Student: The target is bacterial peptide methionine sulfoxide reductase MsrA.

Its sequence is: MKKILFFFIFIFNTSIFAQDLEKAYFAGGCFWCMEESFEKFDGVIDVTSGYSGGSTANPTYEEVTYSDTGHFETIEVIYDKNLTNYNKLLDHFWKNIDPFDERGQFCDKGYSYRSVAFYKFKQEKKAIDKSIEQLEEKFNKKIVTYVRKFDKFYKAENYHQNYYKEKFLNYLRYKKACGREKVLNNIWKS

The starting nanobody is: QGQLVESGGGLVQPGGSLRLSCADAGDTFSLESAAWYRQAPGKERELVARIQRSGYTNYADFVKGRFTISRDNAKSTLYLQMNSLKPEDTAMYYCARLDVSDGSVRARLYWGQGTRVTVSA

Tutor: Every structure and binding effect here is a computer prediction rather than a measurement.

Student: Numbering each chain sequentially, what does Glu32Lys in the binder's CDR1 do?

Tutor: It ranks about the same, so the starting design remains the parent. Neither glutamate nor lysine makes lasting contact with the target, which probably explains why reversing the charge matters so little.

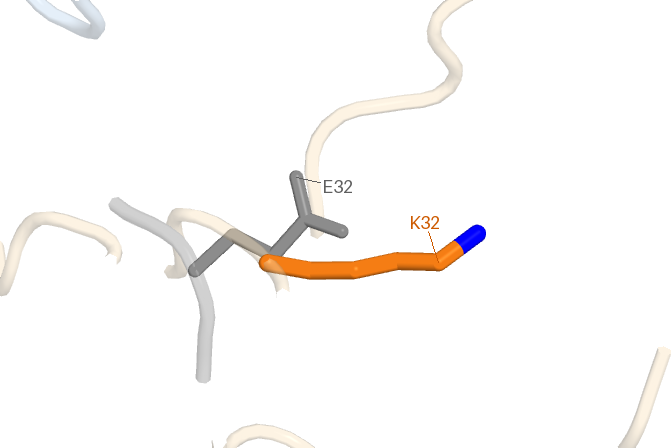
Glu32Lys, with the old side chain gray and the new one orange; target residues, blue in close-ups, are too distant to appear here. The close-ups each come from a single predicted structure, whose polar contacts are dashed; the text counts only contacts that most of the models share.

Student: What about Leu109Tyr in CDR3?

Tutor: This variant ranks better and becomes the parent. Leucine lies against the target's Gln19 and Leu21, while tyrosine keeps Leu21 and trades Gln19 for Ile45. The larger ring plausibly spans this hydrophobic patch better. Elsewhere, binder Ser33 gains a hydrogen bond to target Asp46.

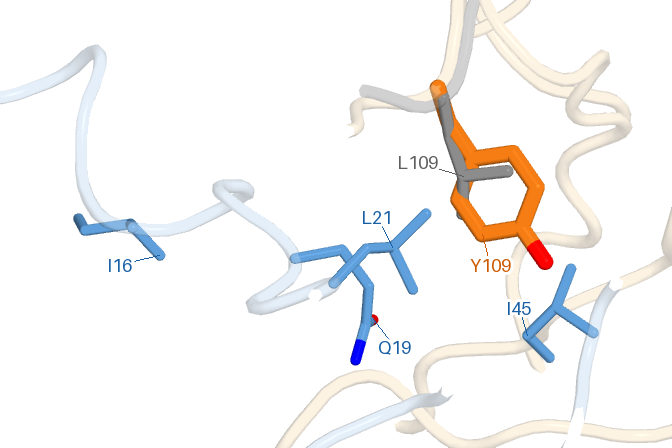
Leu109Tyr beside target Ile16, Gln19, Leu21 and Ile45.

Student: How does Gln52Lys in CDR2 fare?

Tutor: It ranks lower. Like glutamine, lysine rests against target Glu39 and Ile45 and hydrogen-bonds to the Glu39 backbone, and it also reaches the Val44 backbone. However, binder Arg50 loses its own bond to that backbone, and binder Ser33 stops packing against target Asp46. Another positive side chain may simply compete with Arg50.

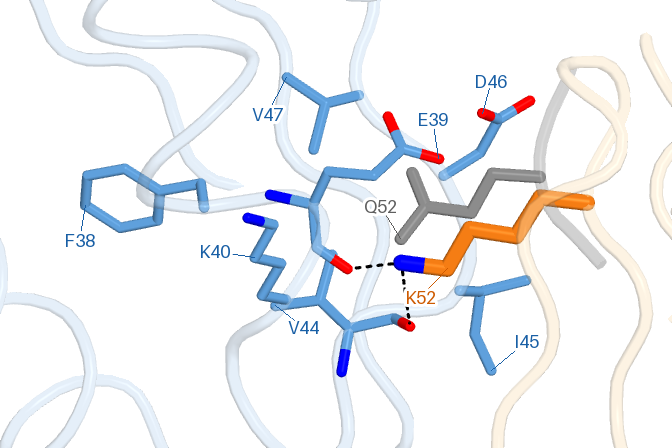
Gln52Lys among target residues including Glu39, Val44, Ile45 and Asp46.

Student: And Arg53Leu/Tyr56Asp/Leu98Arg/Arg106Glu, across CDR2 and CDR3?

Tutor: That ranks far worse, with no reliable placement on the target. In the parent, Arg53 forms a salt bridge with target Asp46, Tyr56 covers target Glu39 and Lys40, Leu98 sits against target Asp46 and Ile78, and Arg106 grazes target Lys23. Burying a charge beside Ile78 could be costly, but no single replacement can be blamed.

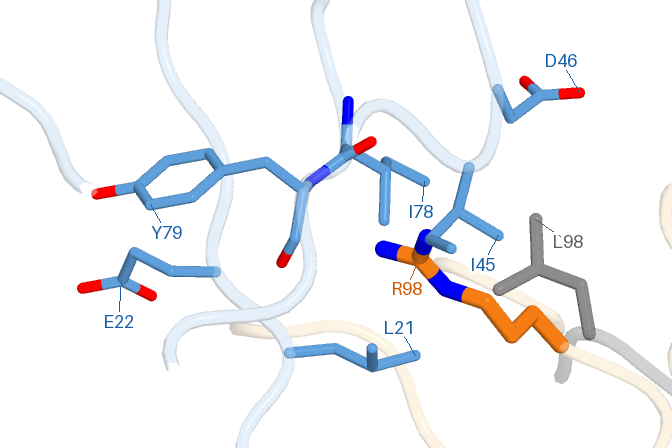
Leu98Arg laid onto the parent's pose, near target Leu21, Ile45, Asp46 and Ile78.

Student: What happens with Arg53Lys alone?

Tutor: The ranking hardly moves, and the parent keeps arginine. Lysine preserves the salt bridge to target Asp46 and the hydrogen bond to Thr48, adding a bond to the Val47 backbone. Either long, positive side chain seems to suit this strand of the target.

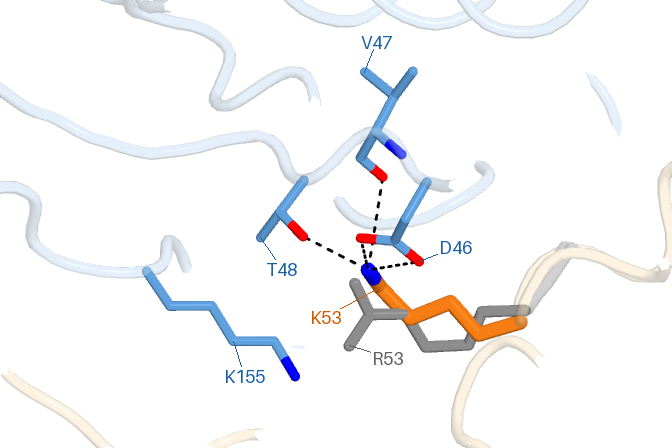
Arg53Lys with target Asp46, Val47, Thr48 and Lys155.

Student: What of the neighboring replacement, Ser54Asn?

Tutor: It is predicted to bind more weakly. Serine hydrogen-bonds to target Glu39 and touches Asn162. Asparagine retains these contacts and adds a hydrogen bond to Asn162, while binder Arg106 gains a salt bridge to target Glu22. The contacts therefore do not explain the decline.

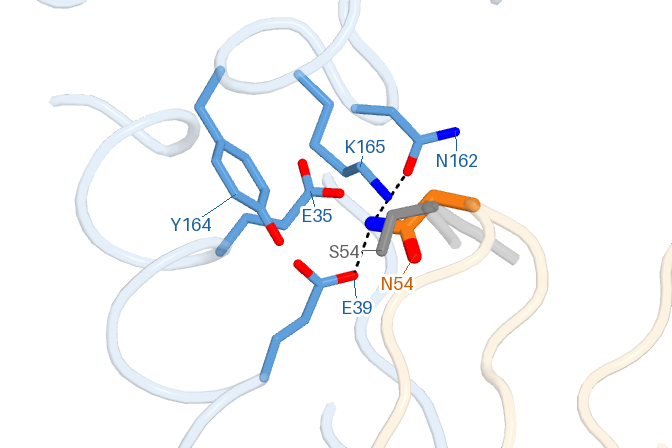
Ser54Asn near target Glu39, Asn162, Tyr164 and Lys165.

Student: Where does Leu98Tyr in CDR3 rank?

Tutor: Far below the parent. Tyrosine keeps leucine's contacts with target Asp46 and Ile78, extends to Leu21 and Ile45, and hydrogen-bonds to the side chain and backbone of Asp46. Meanwhile, binder Ser33 loses its bond to Asp46. The bulky, polar-tipped ring may crowd a site that fits leucine, although the contacts alone hardly account for so large a drop.

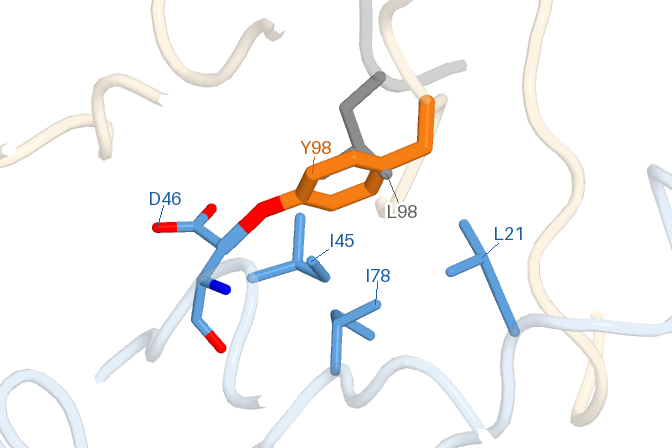
Leu98Tyr amid target Leu21, Ile45, Asp46 and Ile78.

Student: Suppose CDR1 and CDR2 change together, with Ser33His/Arg50Met/Gln52Leu/Arg53Ser?

Tutor: The variant ranks much lower, and its modelled complex is too uncertain to read. The original residues form a hydrogen-bond network with the target: Ser33 to Asp46 and the Ile45 backbone, Arg50 to the Val44 backbone, Gln52 to the Glu39 backbone, and Arg53 to Thr48. Replacing them together probably dismantles that network, though their individual effects are unknown.

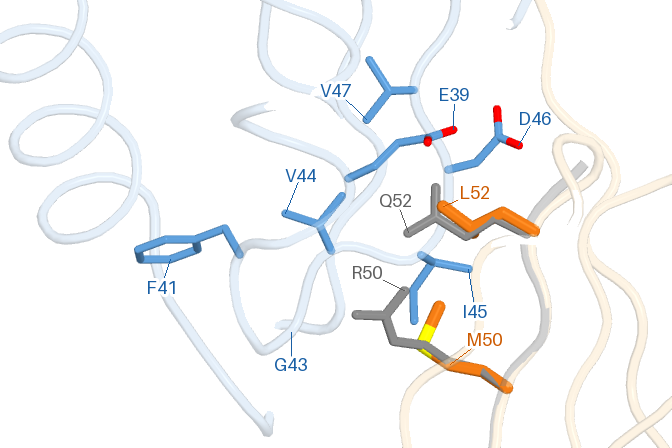
Gln52Leu and Arg50Met laid onto the parent's pose, near target Glu39, Val44, Ile45 and Asp46.

Student: What does Tyr56Asp do by itself?

Tutor: It ranks worse. Tyrosine's packing against target Glu39 and Lys40 gives way to a salt bridge with Lys165 and a hydrogen bond to Tyr164, but the new negative charge also sits near Glu39. Repulsion and the missing ring may outweigh those gains. Farther away, binder Tyr109 leaves target Ile45, while binder Arg106 picks up target Glu22 and Phe121.

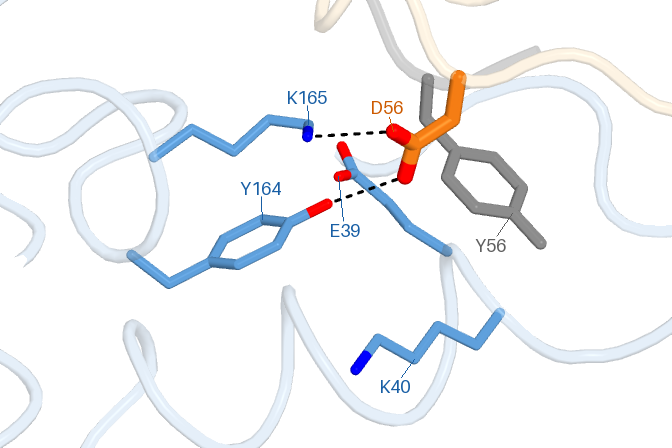
Tyr56Asp with target Glu39, Lys40, Tyr164 and Lys165.

Student: How about Gln52Ala/Val100Ser/Arg106His/Arg108Tyr?

Tutor: This combination is predicted to bind more tightly and becomes the parent. In CDR2, alanine gives up glutamine's bond to the target's Glu39 backbone and only brushes the surface. In CDR3, position 100 has no persistent contact before or after. Where the arginines merely skimmed the target, His106 hydrogen-bonds to its Glu22 and leans on its Phe121, and Tyr108 meets its Gln19.

Binder Arg50 also gains a bond to the target's Ile45 backbone, and binder Arg53 and Ser54 settle against target Asp46 and Lys165, respectively. A smaller residue 52 may let CDR2 sit closer while the new rings add packing, but the credit belongs to the whole set.

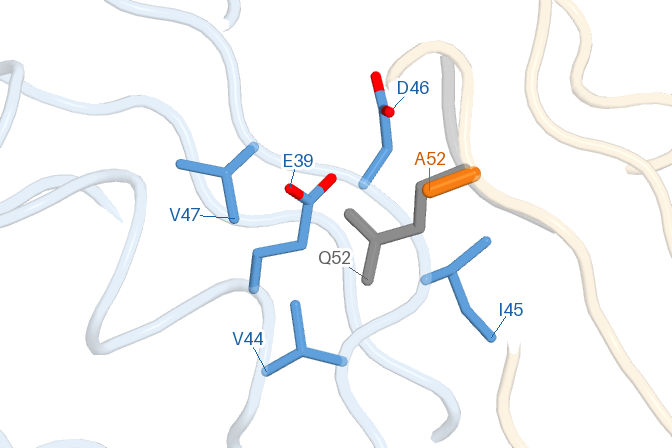
Gln52Ala beside target Glu39, Val44, Ile45 and Asp46.

Student: On that parent, what comes of Tyr56Ile?

Tutor: It ranks lower. Isoleucine still touches target Glu39 but exchanges Lys40 for Lys165. Binder Arg53 loses its packing against target Asp46, although framework Trp111 gains contact with target Phe17. Since both aspartate and isoleucine lose Lys40 and fall behind, tyrosine's broad ring seems better shaped to lie across these long helix side chains.

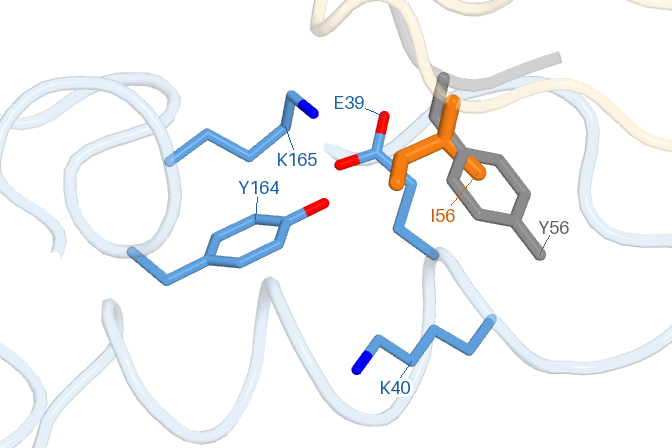
Tyr56Ile next to target Glu39, Lys40, Tyr164 and Lys165.

Student: What is the result for Ser33Asp/Ser54Asn/Val105Thr/His106Phe?

Tutor: It ranks far worse, and no trustworthy binding arrangement emerges. The parent's Ser33 hydrogen-bonds to target Asp46, so aspartate there would probably be repelled. Phenylalanine cannot reproduce the bond from His106 to target Glu22, threonine alters the residue touching target Lys120, and Ser54Asn is unfavorable alone in an earlier parent. Any of these could contribute.

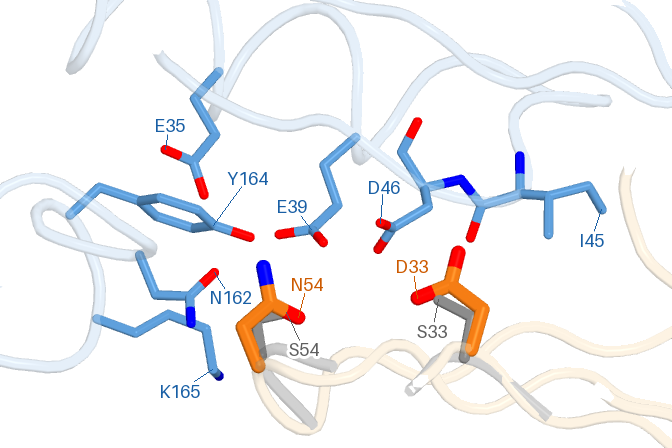
Ser54Asn and Ser33Asp laid onto the parent's pose, near target Glu39, Ile45, Asp46 and Asn162.

Student: And Arg53Ser as a single replacement?

Tutor: It ranks level with the parent, so arginine stays. Serine loses the salt bridge to target Asp46 and the bond to Thr48, but hydrogen-bonds to Asp46 through its side chain and backbone. It also removes a positive charge near target Lys155. Binder Ser33 loses its bond to the target's Ile45 backbone, and binder Leu98 its contact with Asp46. The changes apparently balance, suggesting that the salt bridge is dispensable.

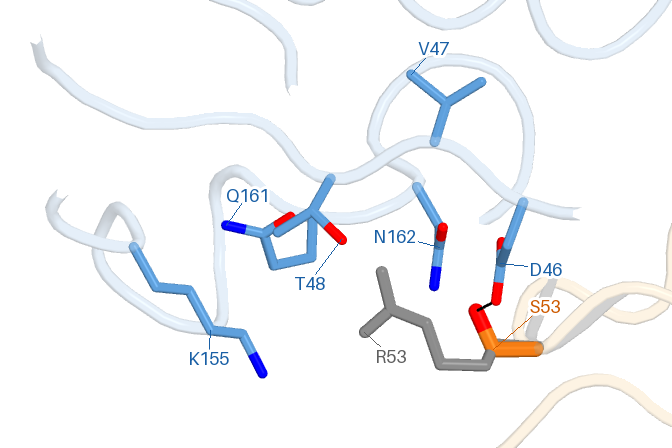
Arg53Ser with target residues including Asp46, Thr48 and Lys155.

Student: How does Ala52Val/Ser54Asn/Leu98Met/His106Asp compare?

Tutor: Predicted binding is much weaker, and the nanobody cannot be placed with confidence. Valine and asparagine add bulk near target Glu39, methionine reshapes the contact with target Asp46 and Ile78, and aspartate puts a negative charge where histidine bonds to target Glu22. These are plausible strains, but this variant cannot separate them.

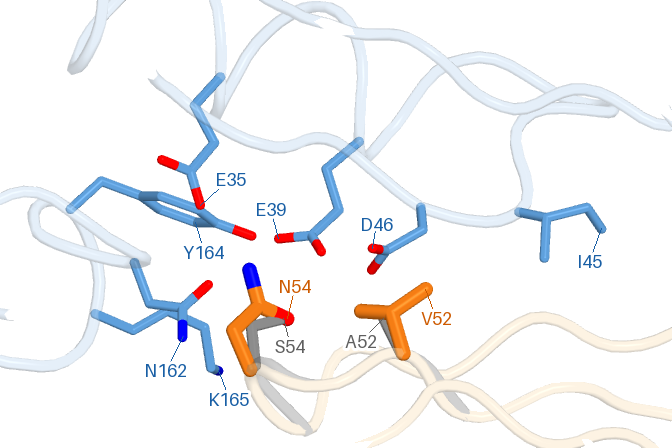
Ser54Asn and Ala52Val laid onto the parent's pose, near target Glu39, Ile45, Asn162 and Lys165.

Student: What about Val105Glu in CDR3?

Tutor: Its rank is essentially unchanged, and it is not carried forward. Valine rests against target Lys120, whereas glutamate hydrogen-bonds to it through the binder's backbone. No salt bridge appears despite the opposite charges, so one modest contact seems to replace another.

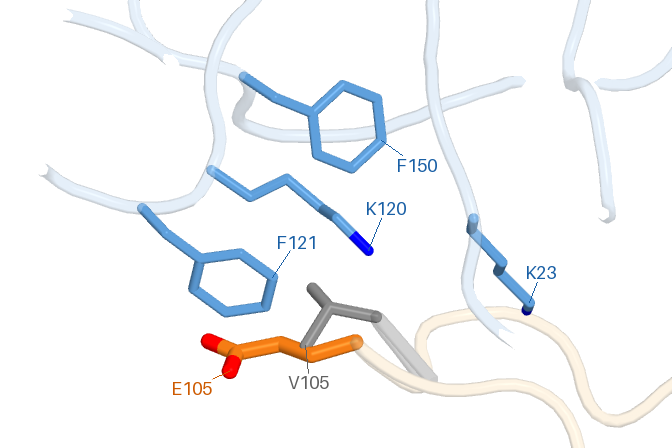
Val105Glu near target Lys23, Lys120, Phe121 and Phe150.

Student: And Asp102Pro, in the same loop?

Tutor: It ranks higher and is kept. Aspartate has no stable contact, while proline nestles against target Thr48, Phe153 and Lys155. Binder Ser100 and Ser104 gain hydrogen bonds to target Lys23, and the backbone of binder Gly103 bonds to target Glu76. Binder Arg53 is no longer close to the like charge of Lys155, though its packing against target Asp46 disappears, as does that of binder Val105 against target Lys120. Proline probably supplies a nonpolar surface while holding the loop in a shape that lets its neighbors engage.

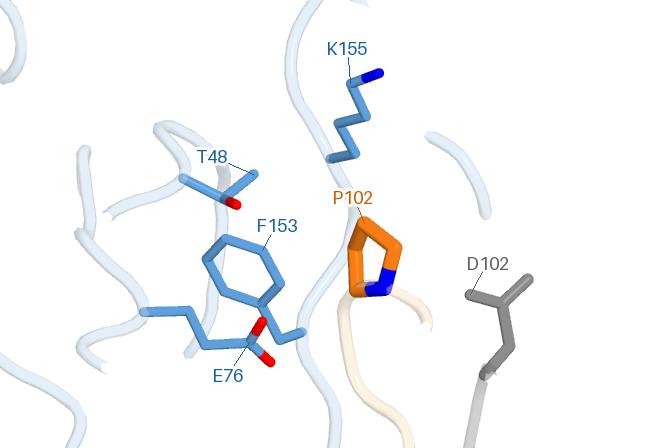
Asp102Pro with target Thr48, Glu76, Phe153 and Lys155, the earlier binder laid onto the variant's pose.

Student: Which design is best overall?

Tutor: The one carrying Gln52Ala/Val100Ser/Asp102Pro/Arg106His/Arg108Tyr/Leu109Tyr. It ranks far better than the start, and its interface is predicted with confidence.

Its sequence is: QGQLVESGGGLVQPGGSLRLSCADAGDTFSLESAAWYRQAPGKERELVARIARSGYTNYADFVKGRFTISRDNAKSTLYLQMNSLKPEDTAMYYCARLDSSPGSVHAYYYWGQGTRVTVSA

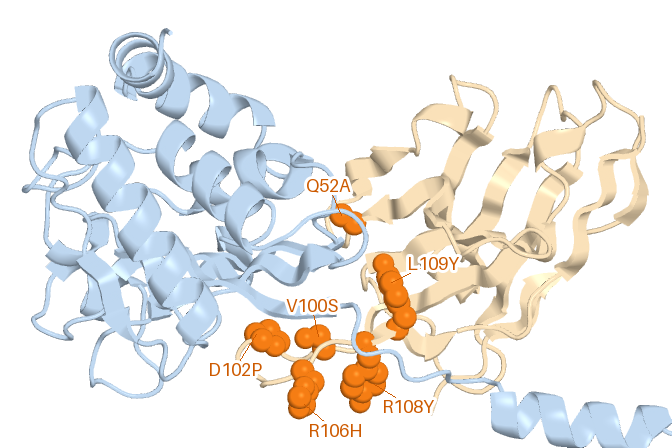
The final complex, with the target pale blue, the binder pale orange and side chains that differ from the start as orange spheres.

Student: So what does this target want from a binder?

Tutor: The predictions favor hydrogen bonds along the target's Val44 to Thr48 stretch, supplied by binder Ser33, Arg50 and Arg53, with lysine or serine also tolerated at 53. Around target Glu39, they favor a small serine at binder position 54 and an aromatic tyrosine at 56.

In CDR3, they favor well-fitted packing: Leu98 against target Ile45 and Ile78, Tyr109 across target Leu21 and Ile45, and Pro102 by target Phe153, with nearby serines bonding to target Lys23. The binder's Ala52, Ser100, His106 and Tyr108 are supported only as a group, while positions 32 and 105 tolerate the charge changes tried.

They argue against tyrosine at 98, lysine at 52, asparagine at 54, aspartate or isoleucine at 56, and replacing several central contact residues at once. Extra hydrogen bonds or salt bridges alone are a poor guide here, since several variants gain them and still rank lower.